Minibinder edits against a tetratricopeptide repeat protein

The target is a tetratricopeptide repeat-containing protein from Flavobacteriaceae.

Target sequence: MNSRIAQLQEFLEEDSNDSFLKYALALEYVLVKENDLARDCFLKLINDDINYLASYYQLGKLYESLDEVEKAIEIYRKGIEIAKKTDNKKTQLELQEACNALLGIDEDGFL

Starting binder: MLEELEKLPPEERAVAAFTYAVARVKGIDPEEVSIEDMLSLSEEEKEEAVESQMEILRRVERRLRRKR

The predicted pose of the binder on its target:
């Protein structure tokens, strides 16, 4: 476990509601390939802060890397729904593009 | 920066983009980003950092798709 992970864990024990630090910790877990910890961290973040859109994208990418395609599609779709409700068109588009790539829908005119 | 990120494995790329984004918001070099820098961000700066990371990643993804 690297020192940045230990530092983030320590600060989160004092302020467990900091979504930004939770996000940073999850990314560190991805970096060191602690995939179970990363997944659990992203899921908890989403549960605690349902509108933290970056988490949906990153968790979807994590599921892709684990070859869990159906879970990736599911989390991308949840993120798309939230992006629509919060009027975040840029993130909505990025999530949709990631989802479409997994479904076999690409740029060549198949809509 | 985008060319360097394209060469990284996806897991390293997300962290690198996050580090670059925090560095931009703080006005420091990416190599100098510390946990204290992340803790010192205002709530608005935290939002800006994450939005910047996502934009960087969108741009990298578009570049990778063009190379296909």
């Amino acid at each position: 476990m690297n020192s940045r992970i230990a530092q983030l864990q320590e600060f989160l024990e004092e302020d467990s509601n900091d979504s930004f630090l939770k996000y940073a910790l999850a990314l560190e877990y991805v970096l060191v390939k602690e995939n179970d910890l990363a997944r659990d961290c992203f899921l908890k973040l989403i549960n605690d802060d349902i509108n933290y859109l970056a988490s949906y994208y990153q968790l979807g990418k994590l599921y892709e890397s684990l070859d869990e395609v159906e879970k990736a599609i599911e989390i991308y779709r949840k993120g798309i729904e939230i992006a629509k409700k919060t009027d975040n068109k840029k993130t909505q588009l990025e999530l949709q593009e990631a989802c479409n790539a997994l479904l076999g829908i690409d740029e060549d005119g198949f809509l | 920066m985008l060319e360097e990120l394209e060469k990284l494995p996806p897991e390293e790329r997300a962290v690198a983009a996050f580090t670059y984004a925090v560095a931009r918001v703080k006005g420091i070099d990416p190599e100098e980003v510390s946990i204290e820098d992340m803790l010192s961000l205002s709530e608005e700066e935290k939002e800006e950092a994450v939005e910047s990371q996502m934009e960087i990643l969108r741009r990298v993804e578009r570049r990778l798709r063009r190379k296909r």

All structures and outcomes here are computed predictions, with no experimental measurement behind them.

Round 1. How does L39A, in the binder's third helix, compare with the starting design? Result: It is predicted to be advantageous and becomes the incumbent. Ala39 still meets target Phe11 and Leu21, as leucine does. Binder Ile35 now reaches target Arg4 and binder Ala49 reaches target Phe20, although binder Val33 loses its backbone hydrogen bond to Arg4. A smaller side chain may let the helices settle more comfortably together.

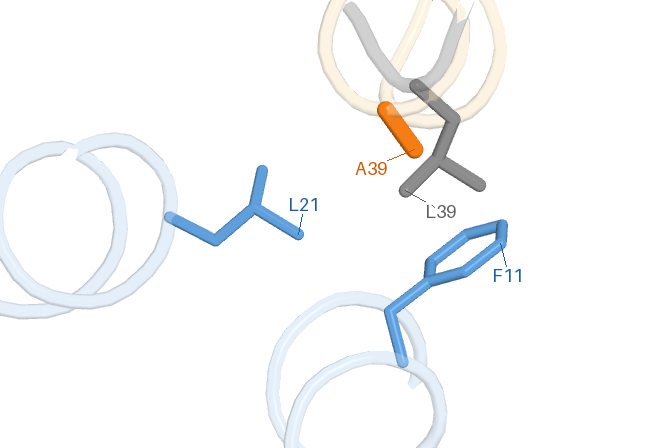
L39A beside target Phe11 and Leu21, with the old side chain gray, the new one orange and target residues blue. In every panel, a dashed line is a polar contact in that particular model; the text follows the consensus of the predictions, so the two can differ.

Round 2. What does A39M do at the same position? Result: It gives a poorer predicted binder, so Ala39 stays. Methionine also touches target Phe11 and Leu21, but binder Ala49 loses target Phe20. As with leucine, the longer side chain probably props the surfaces apart.

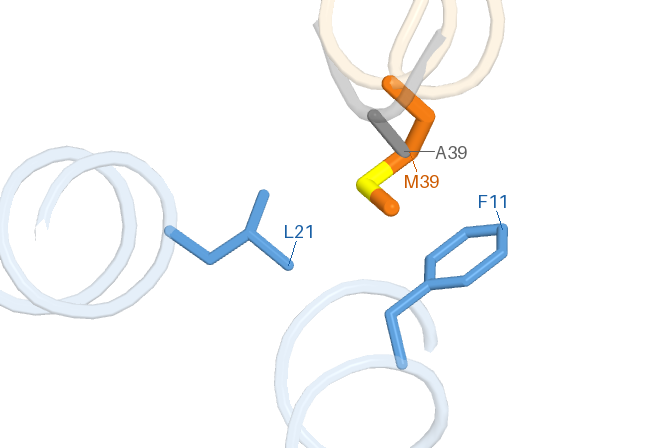
A39M beside target Phe11 and Leu21.

Round 3. How do V22I, A39L and V50E, in helices 2, 3 and 4 respectively, fare together? Result: The set is predicted to be damaging and is dropped. Ile22 improves on valine's faint contact with target Phe20, but Glu50 leaves target Phe20 and Tyr23 for Tyr52 and Ala54. Losing nonpolar cover on Phe20 and Tyr23 may be costly, though the return of Leu39 could explain the outcome by itself.

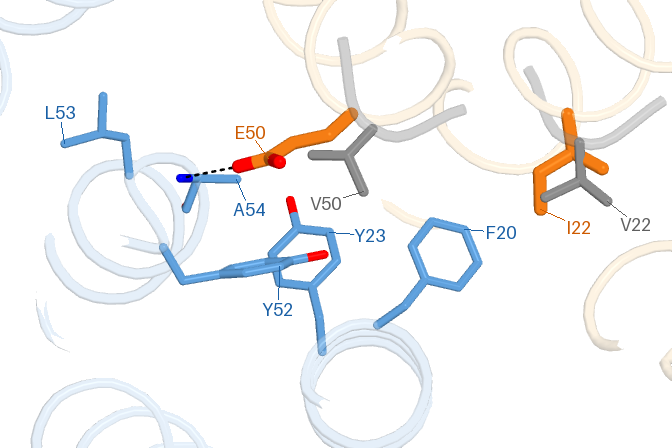
V50E and V22I with target Phe20, Tyr23, Tyr52 and Ala54.

Round 4. What follows from I35Y in helix 3 and E55W in helix 4? Result: The design is a poorer predicted binder, and the incumbent stands. Tyr35 keeps target Arg4, Leu8 and Phe11, drops Gln7 and hydrogen-bonds to Glu28, while binder Ala39 loses target Leu21. Trp55 finds no lasting partner where glutamate grazes target Lys90. Tyrosine's bulk may displace helix 3, but the two edits cannot be separated.

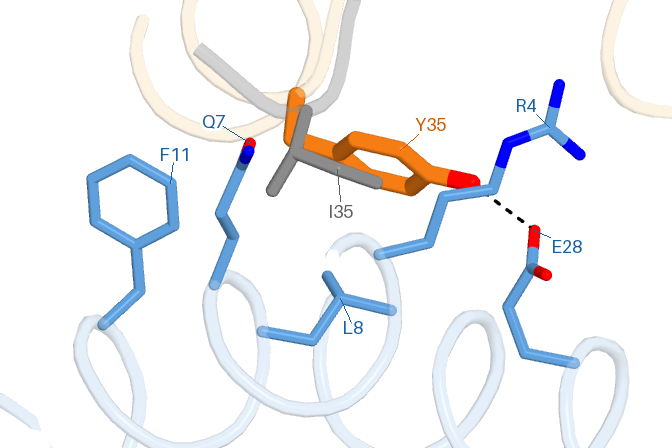
I35Y among target Arg4, Gln7, Leu8, Phe11 and Glu28.

Round 5. What is the effect of M38L alone, in helix 3? Result: It is predicted to be tolerated, and the incumbent keeps methionine. Met38 only brushes target Arg4, Phe20, Leu21 and Ala24, whereas leucine rests against Phe20. Binder Ala39 meanwhile loses target Leu21, so the gain and loss may cancel.

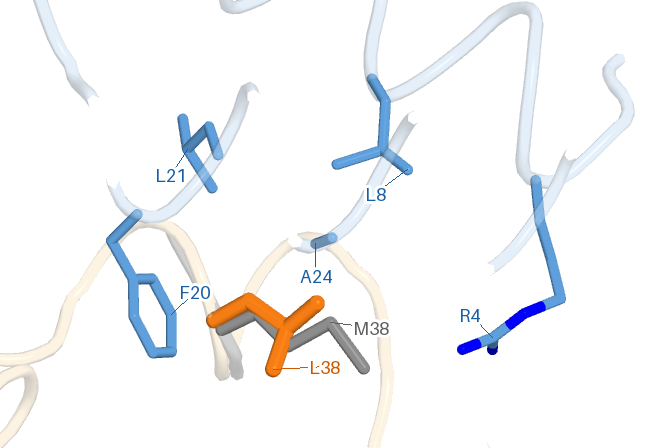
M38L with target Arg4, Leu8, Phe20, Leu21 and Ala24.

Round 6. How does the design respond to A14P in helix 2 and M54L in helix 4? Result: It is a better predicted binder, and both edits carry forward. Pro14 skims target Leu27 and Gln58 as alanine does, and Leu54 keeps methionine's place against target Ala54 and Tyr57. The salt bridge to target Glu97 passes from binder Arg65 to Arg58, and binder Glu55 nears the like-charged target Glu94. These contacts do not clearly explain the gain; both new residues are less flexible, which might help.

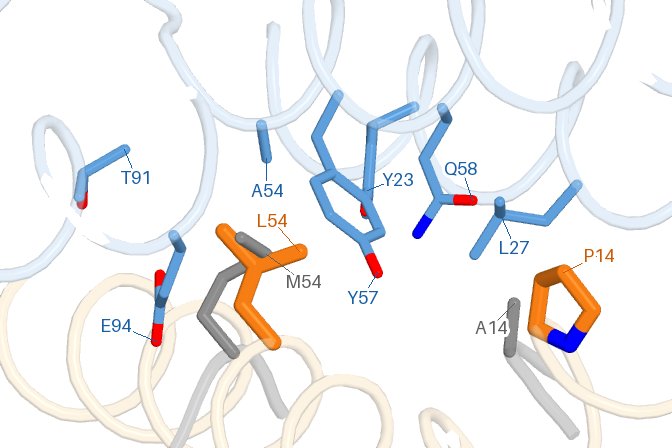
M54L and A14P with target Leu27, Ala54, Tyr57 and Gln58.

Round 7. What happens with F18L in helix 2, M38L in helix 3 and R68Q at the C-terminus? Result: The combination is predicted to be advantageous and becomes the incumbent. Leu18 keeps target Phe20 but gives up phenylalanine's contacts with Tyr23, Ala24 and Leu27. Leu38 also settles against Phe20, and binder Pro14 closes on target Leu27. Neither residue at position 68 engages the target steadily. The leucines may fit well together around Phe20, but no single edit can be credited.

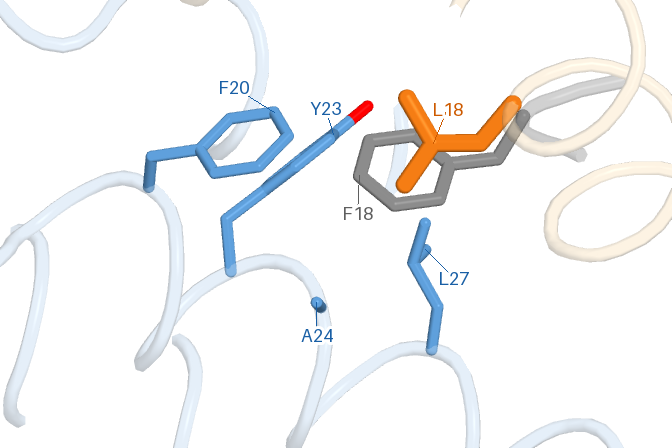
F18L with target Phe20, Tyr23, Ala24 and Leu27.

Round 8. How does E12D in helix 2 fare with V50I and L54H in helix 4? Result: This is a poorer predicted binder and is discarded. Asp12 retains target Leu31, and Ile50 adds target Ala54 to Phe20 and Tyr23. His54 stays against target Ala54 and Tyr57 and gains hydrogen bonds to Tyr23 and Glu94. Those bonds may not repay the cost of taking a polar ring out of water, or the larger Ile50 may crowd the site.

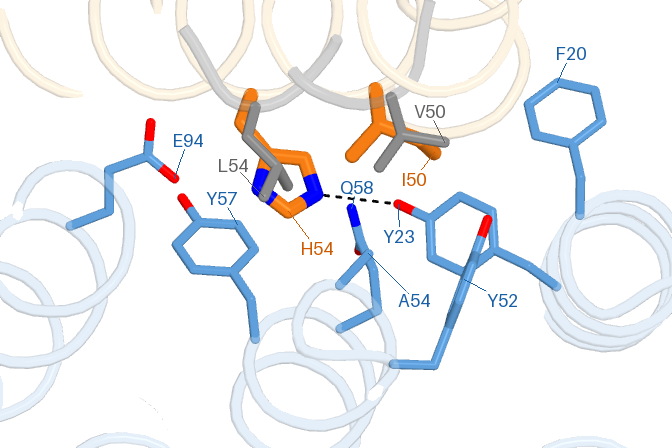
L54H and V50I with target Phe20, Tyr23, Ala54, Tyr57 and Glu94.

Round 9. What comes of I35V in helix 3 with E55M and R65L in helix 4? Result: The edits are predicted to be tolerated but are not kept. Val35 preserves isoleucine's contacts with target Arg4, Gln7, Leu8 and Phe11. Met55 removes a negative charge near target Glu94 but loses Lys90, and Leu65 gives up arginine's marginal contacts. Binder Arg58 gains a hydrogen bond to target Tyr57 while nearing the positive target Lys61, so the effects may offset one another.

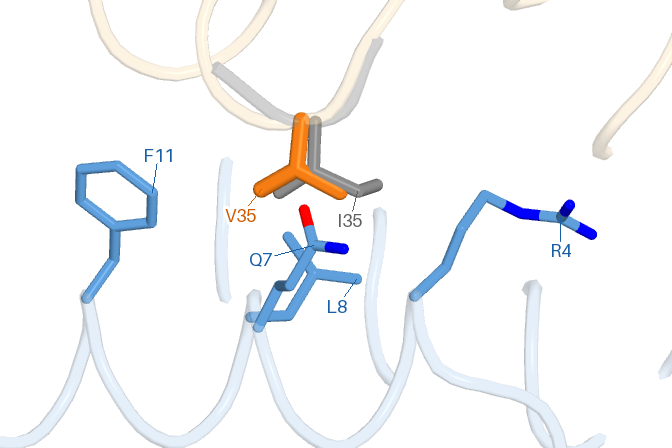
I35V among target Arg4, Gln7, Leu8 and Phe11.

Round 10. What if L18F is combined with A39P and the loop edit S42T? Result: Predicted binding is about level, and the incumbent stays. Phe18 reaches beyond target Phe20 to Tyr23, Ala24 and Leu27 again, while binder Pro14 loses Leu27. Compact Pro39 keeps alanine's contacts with target Phe11 and Leu21, and position 42 still has no steady partner. This suggests that leucine is not essential at position 18.

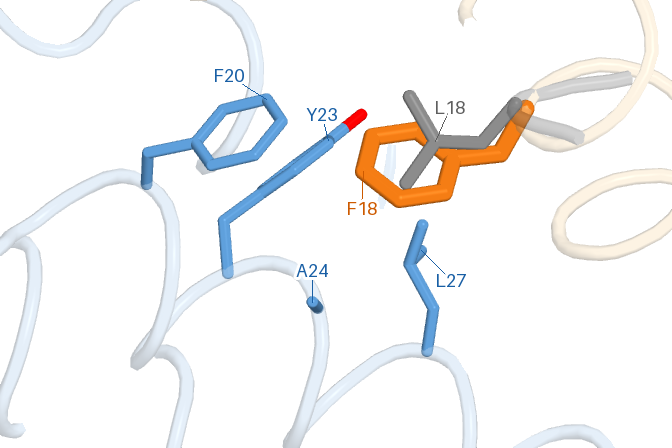
L18F with target Phe20, Tyr23, Ala24 and Leu27.

Round 11. How do E11D in helix 2 and R58Y in helix 4 compare with the incumbent? Result: The pair is predicted to be tolerated, without replacing it. Asp11 keeps the salt bridge to target Lys33 but no longer reaches Val30. Tyr58 lies against target Glu94 and Glu97, losing arginine's contact with Leu93 and its salt bridge to Glu97. That bridge appears dispensable in this setting.

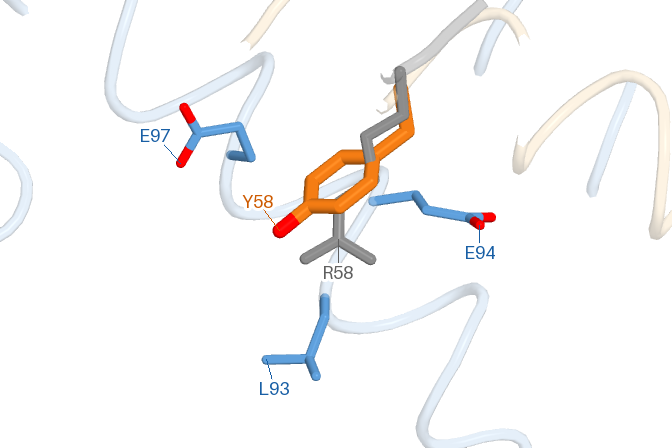
R58Y beside target Leu93, Glu94 and Glu97.

Round 12. What do E11P, I35Y and Q53N, in helices 2, 3 and 4, do together? Result: They are predicted to be damaging, and none is retained. Pro11 touches target Val30 and Lys33 but cannot form glutamate's salt bridge. Tyr35 again hydrogen-bonds to target Glu28, this time losing Phe11. Asn53 keeps the hydrogen bond to target Tyr23 without glutamine's broader contact. As in round 4, binder Ala39 loses target Leu21, hinting that tyrosine unsettles helix 3, though neither round isolates it.

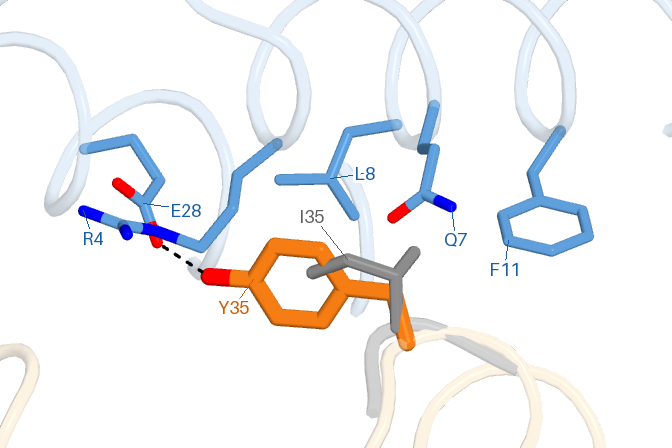
I35Y with target Arg4, Gln7, Leu8, Phe11 and Glu28.

Round 13. How does I35L fare alone? Result: It is predicted to be tolerated, and Ile35 remains. Leucine holds target Arg4, Gln7 and Leu8 but lets go of Phe11. An aliphatic side chain of similar size seems sufficient here even without that contact.

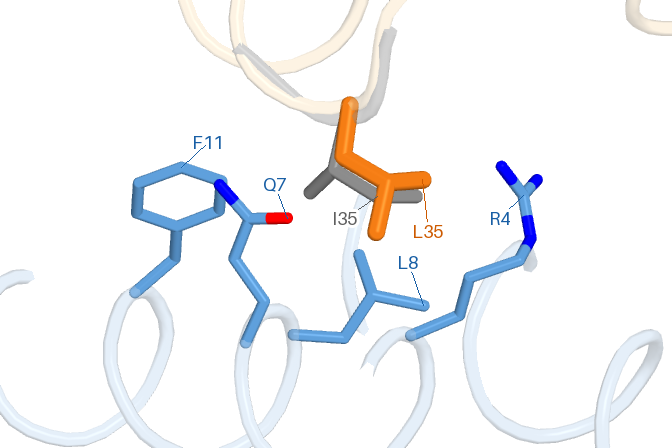
I35L among target Arg4, Gln7, Leu8 and Phe11.

Round 14. What is the outcome of L38I in helix 3 with Q53I and R58N in helix 4? Result: The design is a comparable predicted binder and is not adopted. Ile38 stays on target Phe20. Ile53 loses the hydrogen bond to target Tyr23 and only grazes it. Asn58 exchanges the salt bridge with target Glu97 for hydrogen bonds to Tyr57 and Glu94, including the latter's backbone. The new polar contacts may compensate for those lost.

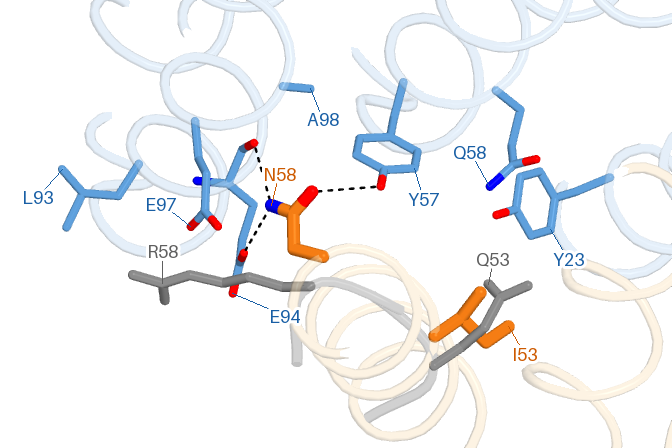
R58N and Q53I with target Tyr23, Tyr57, Glu94 and Glu97.

Round 15. How do P14L, A39L and E51Q, in helices 2, 3 and 4, affect the design? Result: They yield a poorer predicted binder, leaving the incumbent in place. Leu14 adds target Val30 to Leu27 and Gln58, and position 51 remains peripheral. Leu39 meets target Phe11 and Leu21 as alanine does, but binder Glu36 loses Phe11. Round 1 makes Leu39 a likely contributor, although removing proline could also matter.

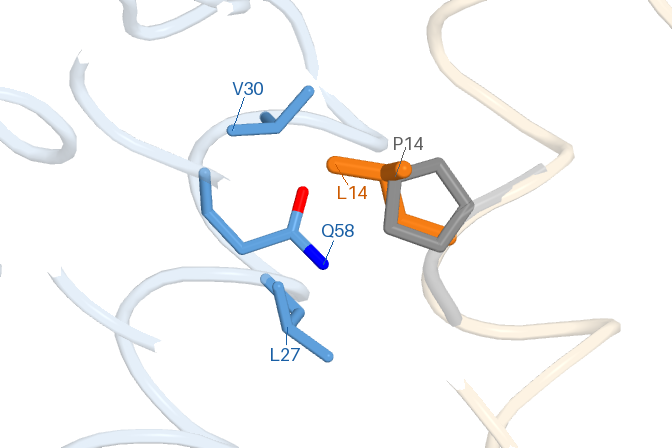
P14L beside target Leu27, Val30 and Gln58.

Round 16. What follows from V22I, L38Y and Q53D, across the same three helices? Result: The set is predicted to be tolerated and is not carried forward. Ile22 draws closer to target Phe20, and Asp53 preserves the hydrogen bond to target Tyr23. Tyr38 keeps target Phe20, adds Leu8 and Ala24, and hydrogen-bonds to Arg4. However, binder Ile35 and Glu36 lose target Phe11, and binder Ala39 loses target Leu21. The larger ring may gain its contacts at its neighbors' expense.

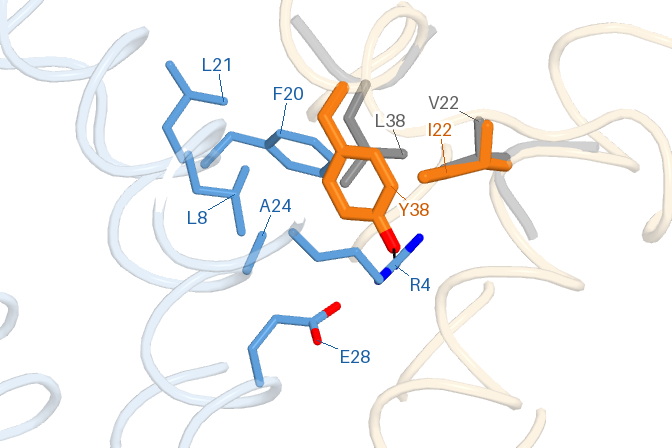
L38Y and V22I with target Arg4, Leu8, Phe20 and Ala24.

Round 17. What does L38V do by itself? Result: Predicted binding is essentially unchanged, and Leu38 stays. Valine still reaches target Phe20, though binder Ala39 loses target Leu21. Position 38 appears to accept a range of hydrophobic shapes.

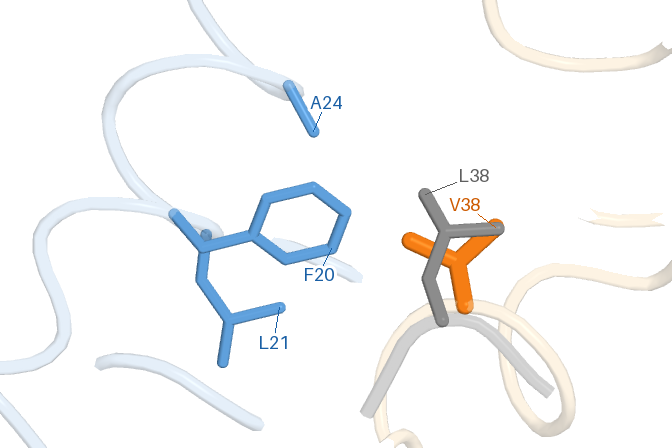
L38V beside target Phe20, Leu21 and Ala24.

The best design overall is the incumbent from round 7. It carries A14P, F18L, M38L, L39A, M54L and R68Q, and is a far better predicted binder than the start, with a confidently modelled interface.

Final binder: MLEELEKLPPEERPVAALTYAVARVKGIDPEEVSIEDLASLSEEEKEEAVESQLEILRRVERRLRRKQ

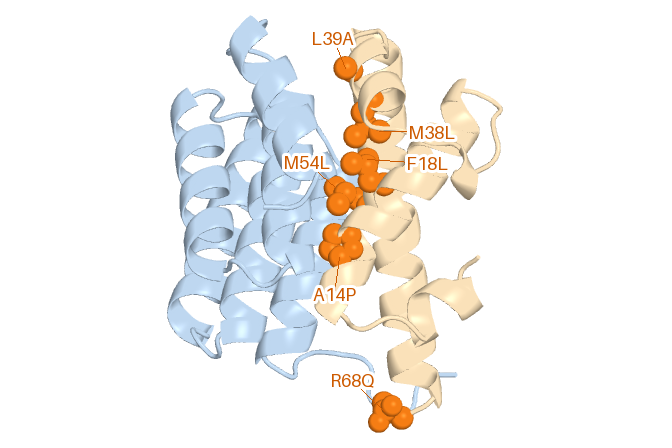
The final complex, with the target pale blue, the binder pale orange and side chains that differ from the start as orange spheres.

The predictions favor a hydrophobic center around target Phe20, formed by binder Leu18, Leu38, Leu41 and Val50. Position 18 accommodates leucine or phenylalanine, and position 38 several sizes. Nearby, they favor a compact residue at binder position 39, facing target Phe11 and Leu21, and a moderate aliphatic one at position 35. Binder Pro14 and Val15 cover target Leu27, while binder Leu54 lies against target Ala54 and Tyr57.

Around this center, the favored design pairs binder Glu11 with target Lys33, binder Lys46 with target Asp18, binder Glu61 with target Lys61, and binder Arg58 and Arg62 with target Glu97. Binder Gln53 hydrogen-bonds to target Tyr23, though both Gln53 and Arg58 can be replaced within tolerated combinations.

The clearest thing to avoid is a long side chain, leucine or methionine, at binder position 39. Tyrosine at 35, glutamate at 50 and histidine at 54 are also suspect, although each appears only alongside other edits. Overall, the predictions favor nonpolar side chains that fit the available space over extra bulk or extra hydrogen bonds.